A lysine on one strand of the target sits amid aromatic and polar side chains from both chains of an antibody Fv. The target is an HTH arsR-type domain-containing protein from Bacilli.

Target sequence: MKNEICEISCVHEDKVLLGKEKLQTEDISSLKSVFKILADENRLKIIYALSYEDELCVCDIAATIEATVATTSHHLLSLKKNGIVVSRKVGKLVYYSIKNDKFVQLLNSKLYLEDEVLV

Starting Fv: VH: EVQLVQSGAEVKKPGESLKISCKGSGYSSNKYAIGWVRQMPGKGLEWMGMIYSKDSELYYSEKFKVQVTISADKSISTAYLQWSSLKASDTAMYYCARTEGGTGNAFFYWGQGTLVTVSS VL: DIVMTQTPLSLSVTPGQPASISCRSSQSLLFVDGINYLHWYLQKPGQSPQLLIYEGSDRASGVPDRFSGSGSGTDFTLKISRVEAEDVGVYYCMQSFESPLTFGQGTKVEIK

Backbone model:
């Protein structure tokens, strides 16, 4: 029978089942974790800096984002643990590069949401 | 899949030159190093040196720096280990090994080894 | 040069029993990036070495979870929770903190 009109609740079981099935194919927890990592000014600056170069050493990244080497290394380790960047040690220098171009593509999309919402 | 294939076993006399090779396949990145590791009969592993693919930077163990030359030909994904004058004490198994990005310069991939025998 | 010291140099283990190998470095392998540049390899009889553990505790792909690495700085441990016949061979630690890269002396693991 149809559940089209309901005084208490209007639940369309076929739509709900489809939605649940599609959510099971998505790794929402992993996606949330990625956005939590990106929600930091220094980590965003790091990703943008790396998007213009094949790789950068930690000292050059720190200089670019105007932070200490210690602070920069902390953020880079967090990005590495979350699979966003990879590192390469050459002598005393550690170079970082983007592992997943999807974040670069997202940041370069230049969404106009702020202008549309605020106007 | 990354694979390293080394040139075949060599039997040489003291004073002869030798160049052995390590050919890689399955690469998707240029951010790696190829290292050479010696194992004398019944002994442990000794790092001889390595070459970084991107910049061709060379690093040698001081023990081996004047005894061997490490080089690479990027166009054929091949690294080389070369002696100008072999000694009987160079008799050993020689491995090439490749680092992997994000592994702290760990040698993730290893060649099958090249046995070099130097005897009069 | 960083000296890597393994103990024991030889270990005889009954199948199914745990095994533990220690590796000590002459200086800290913990770099300013928070990474321990210490790796473990197994060389089975007649084979090339293979990577087991990298960066102190990270397991290489395809390596069984009975292998684990721990430690930081100068003292590192490789543990095998239950030794199997296929685990026989020589285990090496290696540092990649600075050139020259150096290996420990090796620990030969045998089945009783």
């Amino acid at each position: 029978m149809k559940n089209e009109i309901c005084e208490i609740s209007c639940v369309h079981e076929d739509k709900v089942l489809l939605g649940k099935e599609k959510l099971q194919t998505e790794d929402i927890s992993s996606l949330k974790s990625v956005f939590k990592i990106l929600a930091d000014e220094n980590r965003l600056k790091i990703i943008y800096a790396l998007s213009y170069e094949d790789e950068l050493c930690v000292c050059d990244i720190a200089a670019t984002i105007e932070a200490t080497v210690a602070t920069t290394s902390h953020h880079l380790l967090s990005l590495k643990k979350n699979g966003i960047v990879v590192s390469r040690k050459v002598g005393k220098l550690v170079y970082y590069s983007i592992k997943n171009d999807k974040f670069v593509q997202l940041l370069n999309s230049k969404l106009y949401l702020e202008d549309e919402v605020l106007v | 899949e990354v694979q390293l294939v080394q040139s075949g076993a060599e039997v040489k006399k003291p004073g002869e030159s030798l160049k052995i090779s390590c050919k890689g396949s399955g690469y998707s990145s240029n951010k790696y190093a190829i290292g050479w590791v010696r194992q004398m009969p019944g002994k442990g592993l000794e790092w001889m040196g390595m070459i970084y693919s991107k910049d061709s930077e060379l690093y040698y163990s001081e023990k081996f720096k004047v005894q061997v030359t490490i080089s690479a030909d990027k166009s054929i994904s091949t690294a080389y280990l070369q002696w100008s004058s072999l000694k009987a004490s160079d008799t050993a198994m020689y491995y090439c090994a490749r680092t992997e990005g994000g592994t702290g310069n760990a040698f993730f991939y290893w060649g099958q080894g090249t046995l070099v025998t130097v005897s009069s | 040069d960083i000296v890597m010291t393994q103990t024991p140099l030889s270990l005889s283990v009954t199948p199914g029993q745990p095994a533990s190998i220690s590796c000590r470095s002459s200086q800290s392998l913990l770099f300013v990036d928070g990474i321990n540049y210490l790796h473990w390899y197994l060389q089975k009889p007649g084979q090339s070495p293979q990577l087991l553990i990298y960066e102190g505790s990270d397991r290489a792909s395809g390596v069984p979870d009975r292998f684990s690495g721990s430690g930081s700085g100068t003292d590192f441990t490789l543990k095998i929770s239950r030794v199997e016949a296929e685990d026989v061979g020589v285990y090496y630690c290696m540092q990649s903190f600075e050139s020259p890269l150096t290996f420990g002396q090796g620990t030969k693991v045998e089945i009783k």

All structures and binding effects here are model predictions, and experiments might show something different. Binder residues are marked VH or VL and numbered sequentially along each chain. Each variant is compared with the parent sequence, the best design up to that point.

Q: What does VL Y37F, in CDR-L1, do?

A: It is predicted to bind worse. VL Tyr37 rests against that lysine, target Lys89, and with phenylalanine the model finds no reliable pose. Only the hydroxyl is removed, so it seems to matter, though the contacts show no hydrogen bond to explain why.

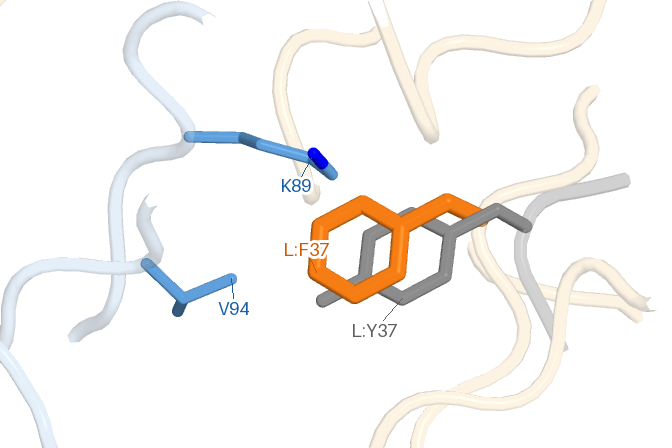
VL Y37F beside target Lys89 and Val94, with the old side chain gray, the new one orange and the target's residues blue. Each close-up shows one of several predicted models, with close polar atoms joined by dashes; the discussion ignores those that don't recur across predictions.

Q: How does VH K31N + VH E57L fare?

A: This variant is less likely to bind, by the model, and its placement is uncertain. VH Lys31, in CDR-H1, forms a salt bridge with target Asp54 and lies against Glu55 and Ser97, whereas VH Glu57, in CDR-H2, only grazes target Val90. Neutral asparagine cannot keep the salt bridge, but either edit could be responsible.

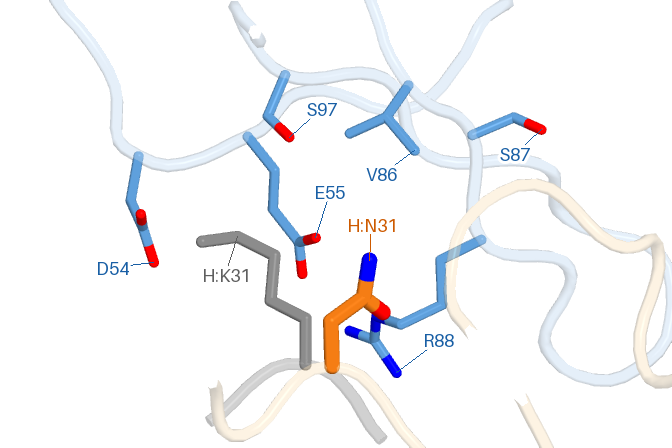
VH K31N near target Asp54, Glu55, Arg88 and Ser97.

Q: What about VH K31D + VL G34L?

A: Predicted binding is worse, with no dependable structure. Aspartate would bring negative charge to target Asp54 and Glu55, which probably repel it. VL Gly34, in CDR-L1, has no lasting target contact, though replacing a glycine can strain a loop. The effects cannot be separated.

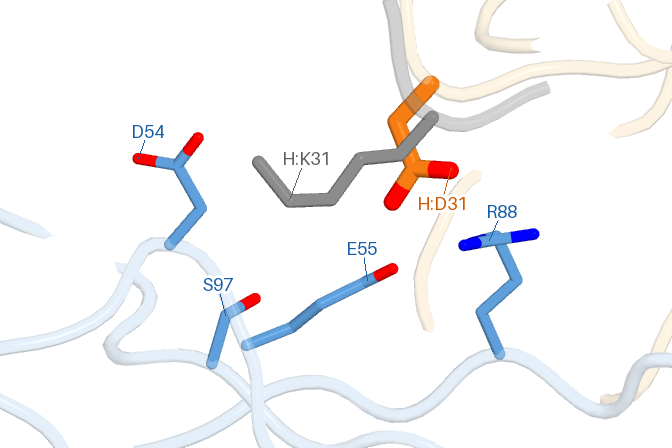
VH K31D with target Asp54, Glu55, Arg88 and Ser97.

Q: What follows from VH E57R + VH G102S?

A: The pair is predicted to bind worse. The backbone of VH Gly102, in CDR-H3, hydrogen-bonds to the backbone of target Ser87. Serine could in principle keep that bond, while arginine at VH 57 reverses a charge near target Val90. Without a trustworthy pose, the cause stays open.

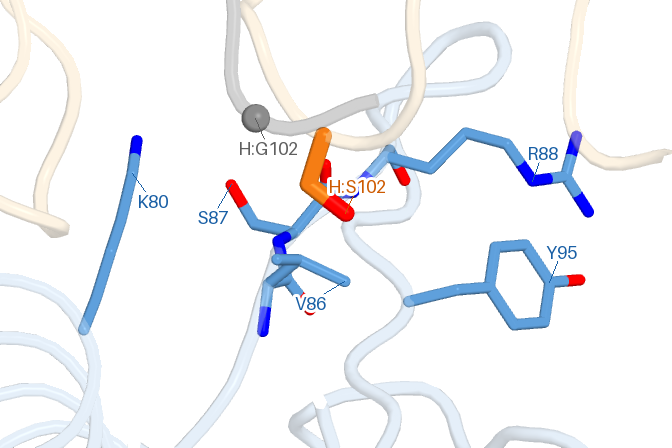
VH G102S overlaid on the parent's pose, near target Lys80, Val86, Ser87 and Arg88.

Q: And VH N105Q + VL D33V?

A: By the model, binding becomes less likely. VH Asn105, in CDR-H3, hydrogen-bonds to the backbone of target Lys89, and the longer glutamine may misplace the amide. VL Asp33, in CDR-L1, brushes target Leu77, Val94 and Tyr96. Valine might seem suited to those neighbours, but the combined variant has no clear pose.

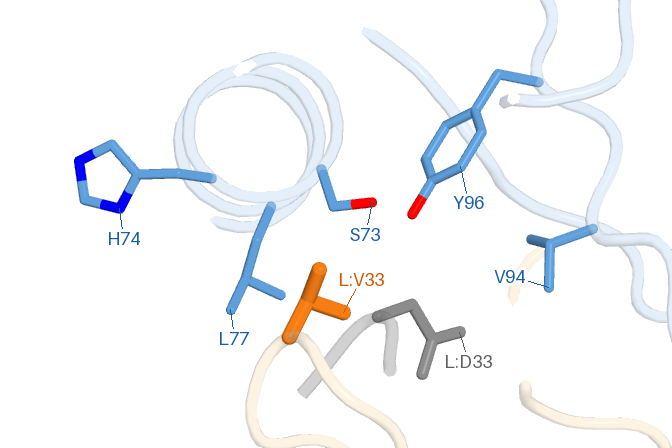
VL D33V overlaid on the parent's pose, near target Leu77, Val94 and Tyr96.

Q: What does VL D33Y do by itself?

A: It is predicted to bind worse and cannot be placed with confidence. The ring may be too bulky, or the aspartate's charge may suit this lysine-rich target face. The second reading would also cover the valine variant. Hydrophobic neighbours alone do not guarantee that a more hydrophobic side chain helps.

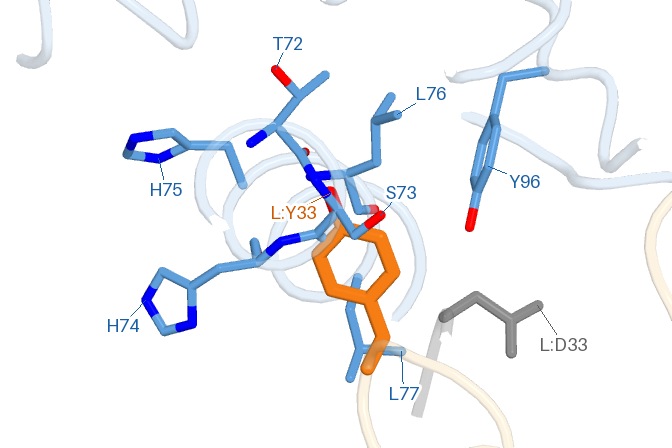
VL D33Y overlaid on the parent's pose, near target Ser73, His74, Leu77 and Tyr96.

Q: How does VH K31E compare with the parent sequence?

A: The model makes it less likely to bind and gives no settled pose. Glutamate replaces the salt-bridge partner of target Asp54 with a like charge. This single edit shows that the position matters, and the asparagine, aspartate and glutamate variants all fit a preference for positive charge here.

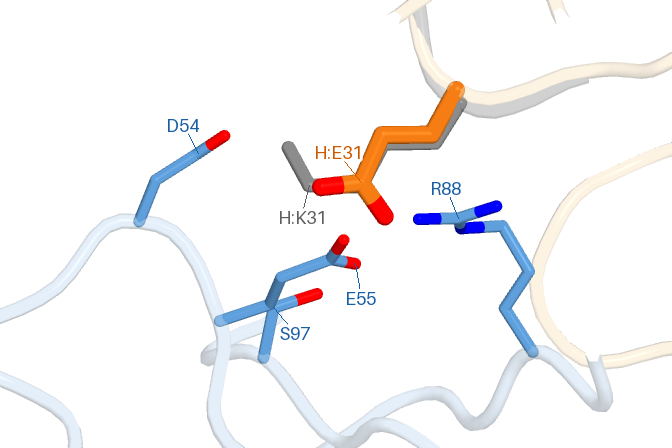
VH K31E overlaid on the parent's pose, with target Asp54, Glu55, Arg88 and Ser97.

Q: What happens with VH Y52M + VL E55S?

A: Worse binding is predicted, and the arrangement is uncertain. VH Tyr52, in CDR-H2, hydrogen-bonds to the backbone of target Lys89 and leans on Val90. VL Glu55, in CDR-L2, forms a salt bridge with target Lys80. Methionine lacks the hydroxyl and serine lacks the charge, so either loss could account for the result.

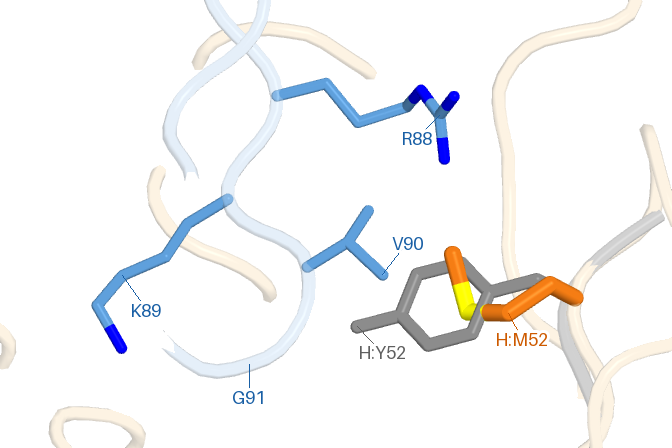
VH Y52M overlaid on the parent's pose, along target Arg88, Lys89, Val90 and Gly91.

Q: What is the effect of VL I35V, in CDR-L1?

A: It is predicted to bind better and becomes the parent sequence. VL Ile35 lightly touches target Leu77 and Lys80 on a helix, while valine, one carbon smaller, brushes only Lys80. No new contact explains the gain, although a smaller side chain might let the loop sit more comfortably.

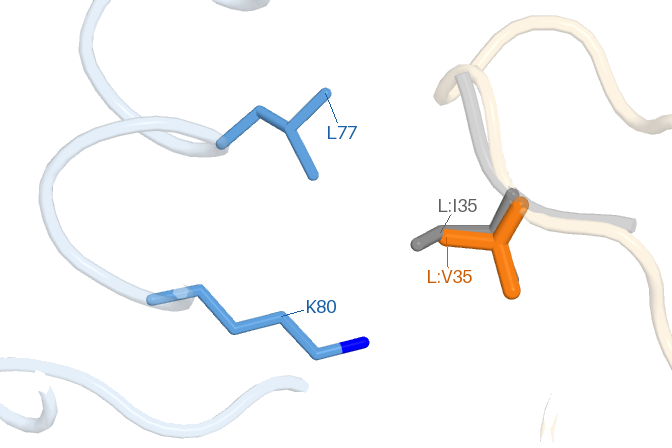
VL I35V beside target Leu77 and Lys80.

Q: With VL Val35 in place, what does VH E57R do alone?

A: The variant is far less likely to bind, by the model, and has no reliable pose. The glancing contact of VH Glu57 with target Val90 hardly explains so large an effect. Charge may, since the edit puts a positive side chain in the vicinity of target Arg88.

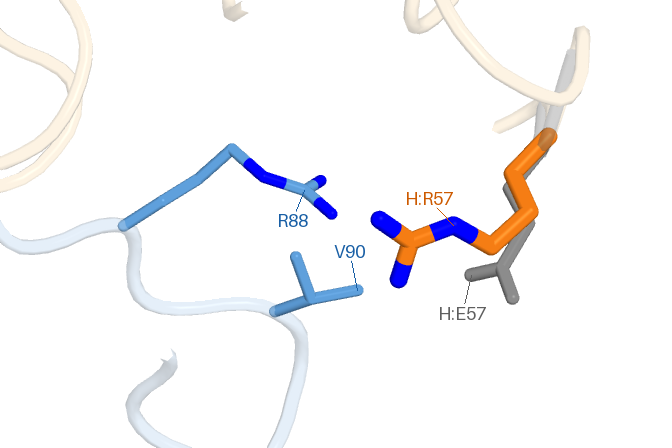
VH E57R overlaid on the parent's pose, near target Arg88 and Val90.

Q: How about VH E57S + VL F31H?

A: This pair is predicted to bind far worse, leaving no dependable structure. VL Phe31, in CDR-L1, nestles against target Lys89, Lys92 and Val94. Lysine's long hydrocarbon stem makes a good surface for a phenyl ring, and the smaller, more polar histidine may cover it poorly. Losing the negative charge at VH 57 may also contribute.

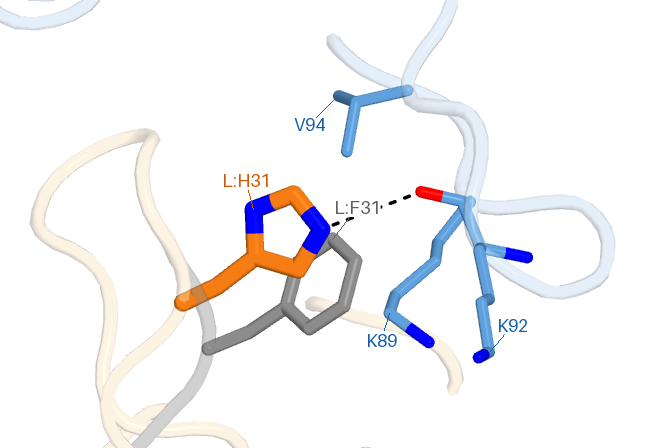
VL F31H among target Lys89, Lys92 and Val94.

Q: What comes of VH D55T, in CDR-H2?

A: Binding is far less likely, by the model. In the current parent sequence, VH Asp55 forms a salt bridge with target Arg88. Uncharged threonine cannot replace it, a plausible cause, though the variant's pose is too uncertain to inspect.

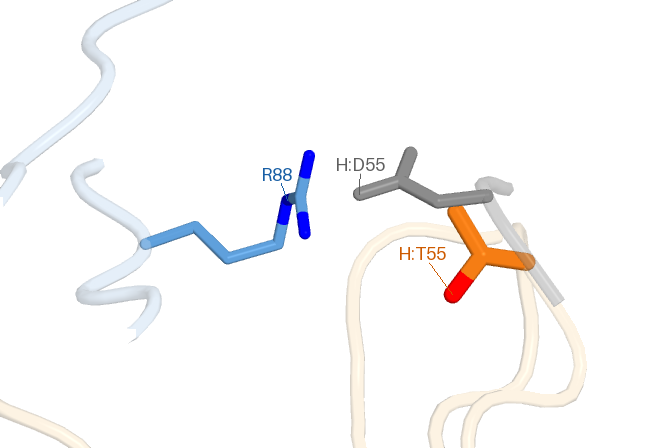
VH D55T beside target Arg88.

Q: What does VH G101I do in CDR-H3?

A: It is predicted to bind far better and is carried forward. VH Gly101 only skims target Val86 and Ser87, whereas isoleucine packs against Val86 and Arg88, probably filling space over the strand with its branched hydrocarbon. Elsewhere, VH Lys31 gains a hydrogen bond to the backbone of target Asp54, and VH Asp55 settles against target Val90.

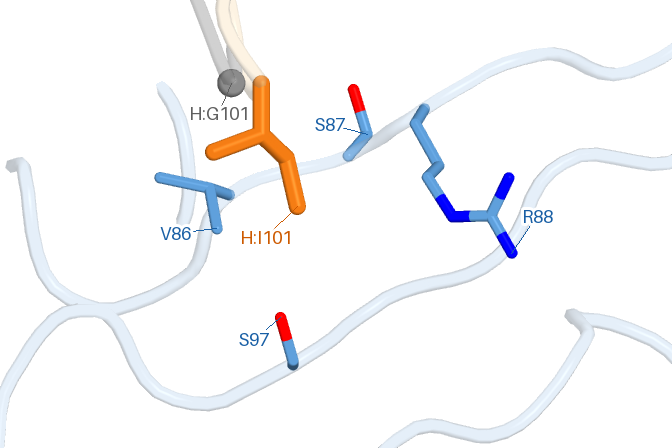
VH G101I with target Val86, Ser87, Arg88 and Ser97.

Q: On that background, how does VH D55G fare?

A: The model predicts worse binding, so the aspartate stays. Glycine makes no stable target contact, giving up the salt bridge with target Arg88 and the packing against Val90. VH Lys31 also loses its bond to the backbone of target Asp54. The aspartate does lie near the like-charged target Glu55, but both the threonine and glycine variants suggest that its benefits outweigh that cost.

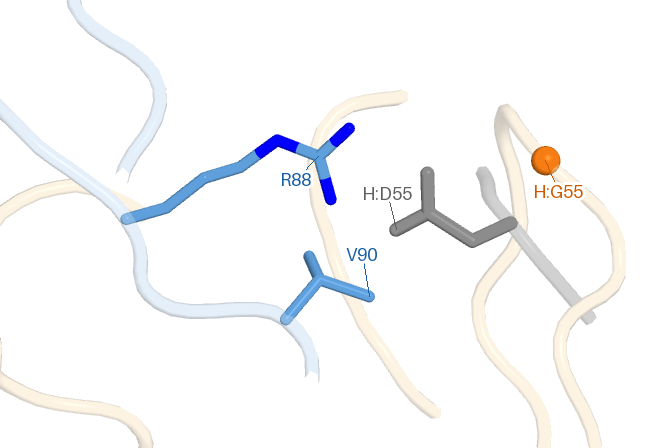
VH D55G near target Arg88 and Val90.

Q: What is the result of VH G102N + VL V32Y?

A: This variant is more likely to bind, by the model, and both edits are kept. VH Asn102 preserves the backbone pairing with target Ser87, adds hydrogen bonds to target Lys80 and the Ser87 backbone, and rests on Val86. In CDR-L1, VL Val32 has no persistent contact, but tyrosine reaches target Val58 and Val94 and hydrogen-bonds to the backbones of Lys92 and Val94. Meanwhile, VH Lys31 stops packing against target Glu55. Both new side chains combine packing with polar bonds, so neither can take sole credit.

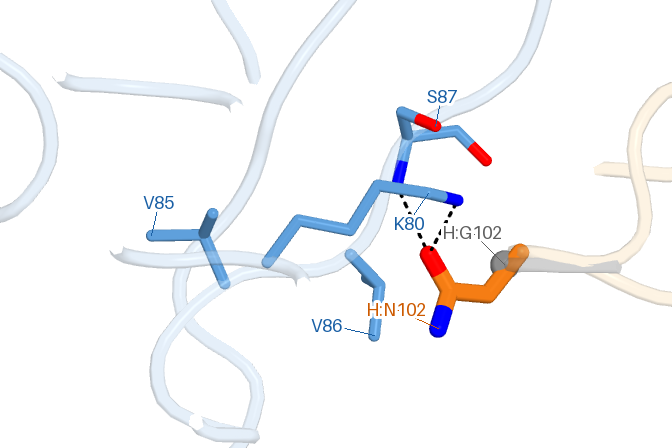
VH G102N with target Lys80, Val85, Val86 and Ser87.

The best design overall carries VH G101I + VH G102N + VL V32Y + VL I35V. It is predicted to bind far better than the start, with a confidently modelled interface.

Its sequence: VH: EVQLVQSGAEVKKPGESLKISCKGSGYSSNKYAIGWVRQMPGKGLEWMGMIYSKDSELYYSEKFKVQVTISADKSISTAYLQWSSLKASDTAMYYCARTEINTGNAFFYWGQGTLVTVSS VL: DIVMTQTPLSLSVTPGQPASISCRSSQSLLFYDGVNYLHWYLQKPGQSPQLLIYEGSDRASGVPDRFSGSGSGTDFTLKISRVEAEDVGVYYCMQSFESPLTFGQGTKVEIK

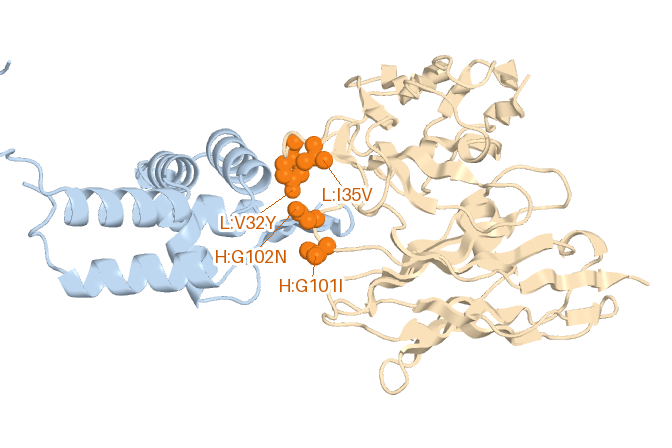
The whole final complex, with the target pale blue, the binder pale orange and side chains that differ from the start as orange spheres.

The predictions favor a binder that follows the target strand from Val86 to Val90, bonding to its backbone and covering its side chains. That means hydrophobic isoleucine at VH 101, asparagines at VH 102 and VH 105, and tyrosine at VH 52. Around target Lys89, they favor aromatic VL Phe31 and VL Tyr37, with a hydrogen bond from the backbone of VL Phe97. VL Tyr32, tested only together with VH Asn102, extends the interface toward target Val58, and valine is preferred to isoleucine at VL 35.

The favored charges complement their surroundings: VH Lys31 and VH Lys54 face the target's acidic Asp54 and Glu55 loop, VH Asp55 meets target Arg88, and VL Glu55 meets target Lys80. The predictions argue against reversing the charge at VH 31 or VH 57, removing the acid at VH 55, dropping the hydroxyl at VL 37, or placing tyrosine at VL 33.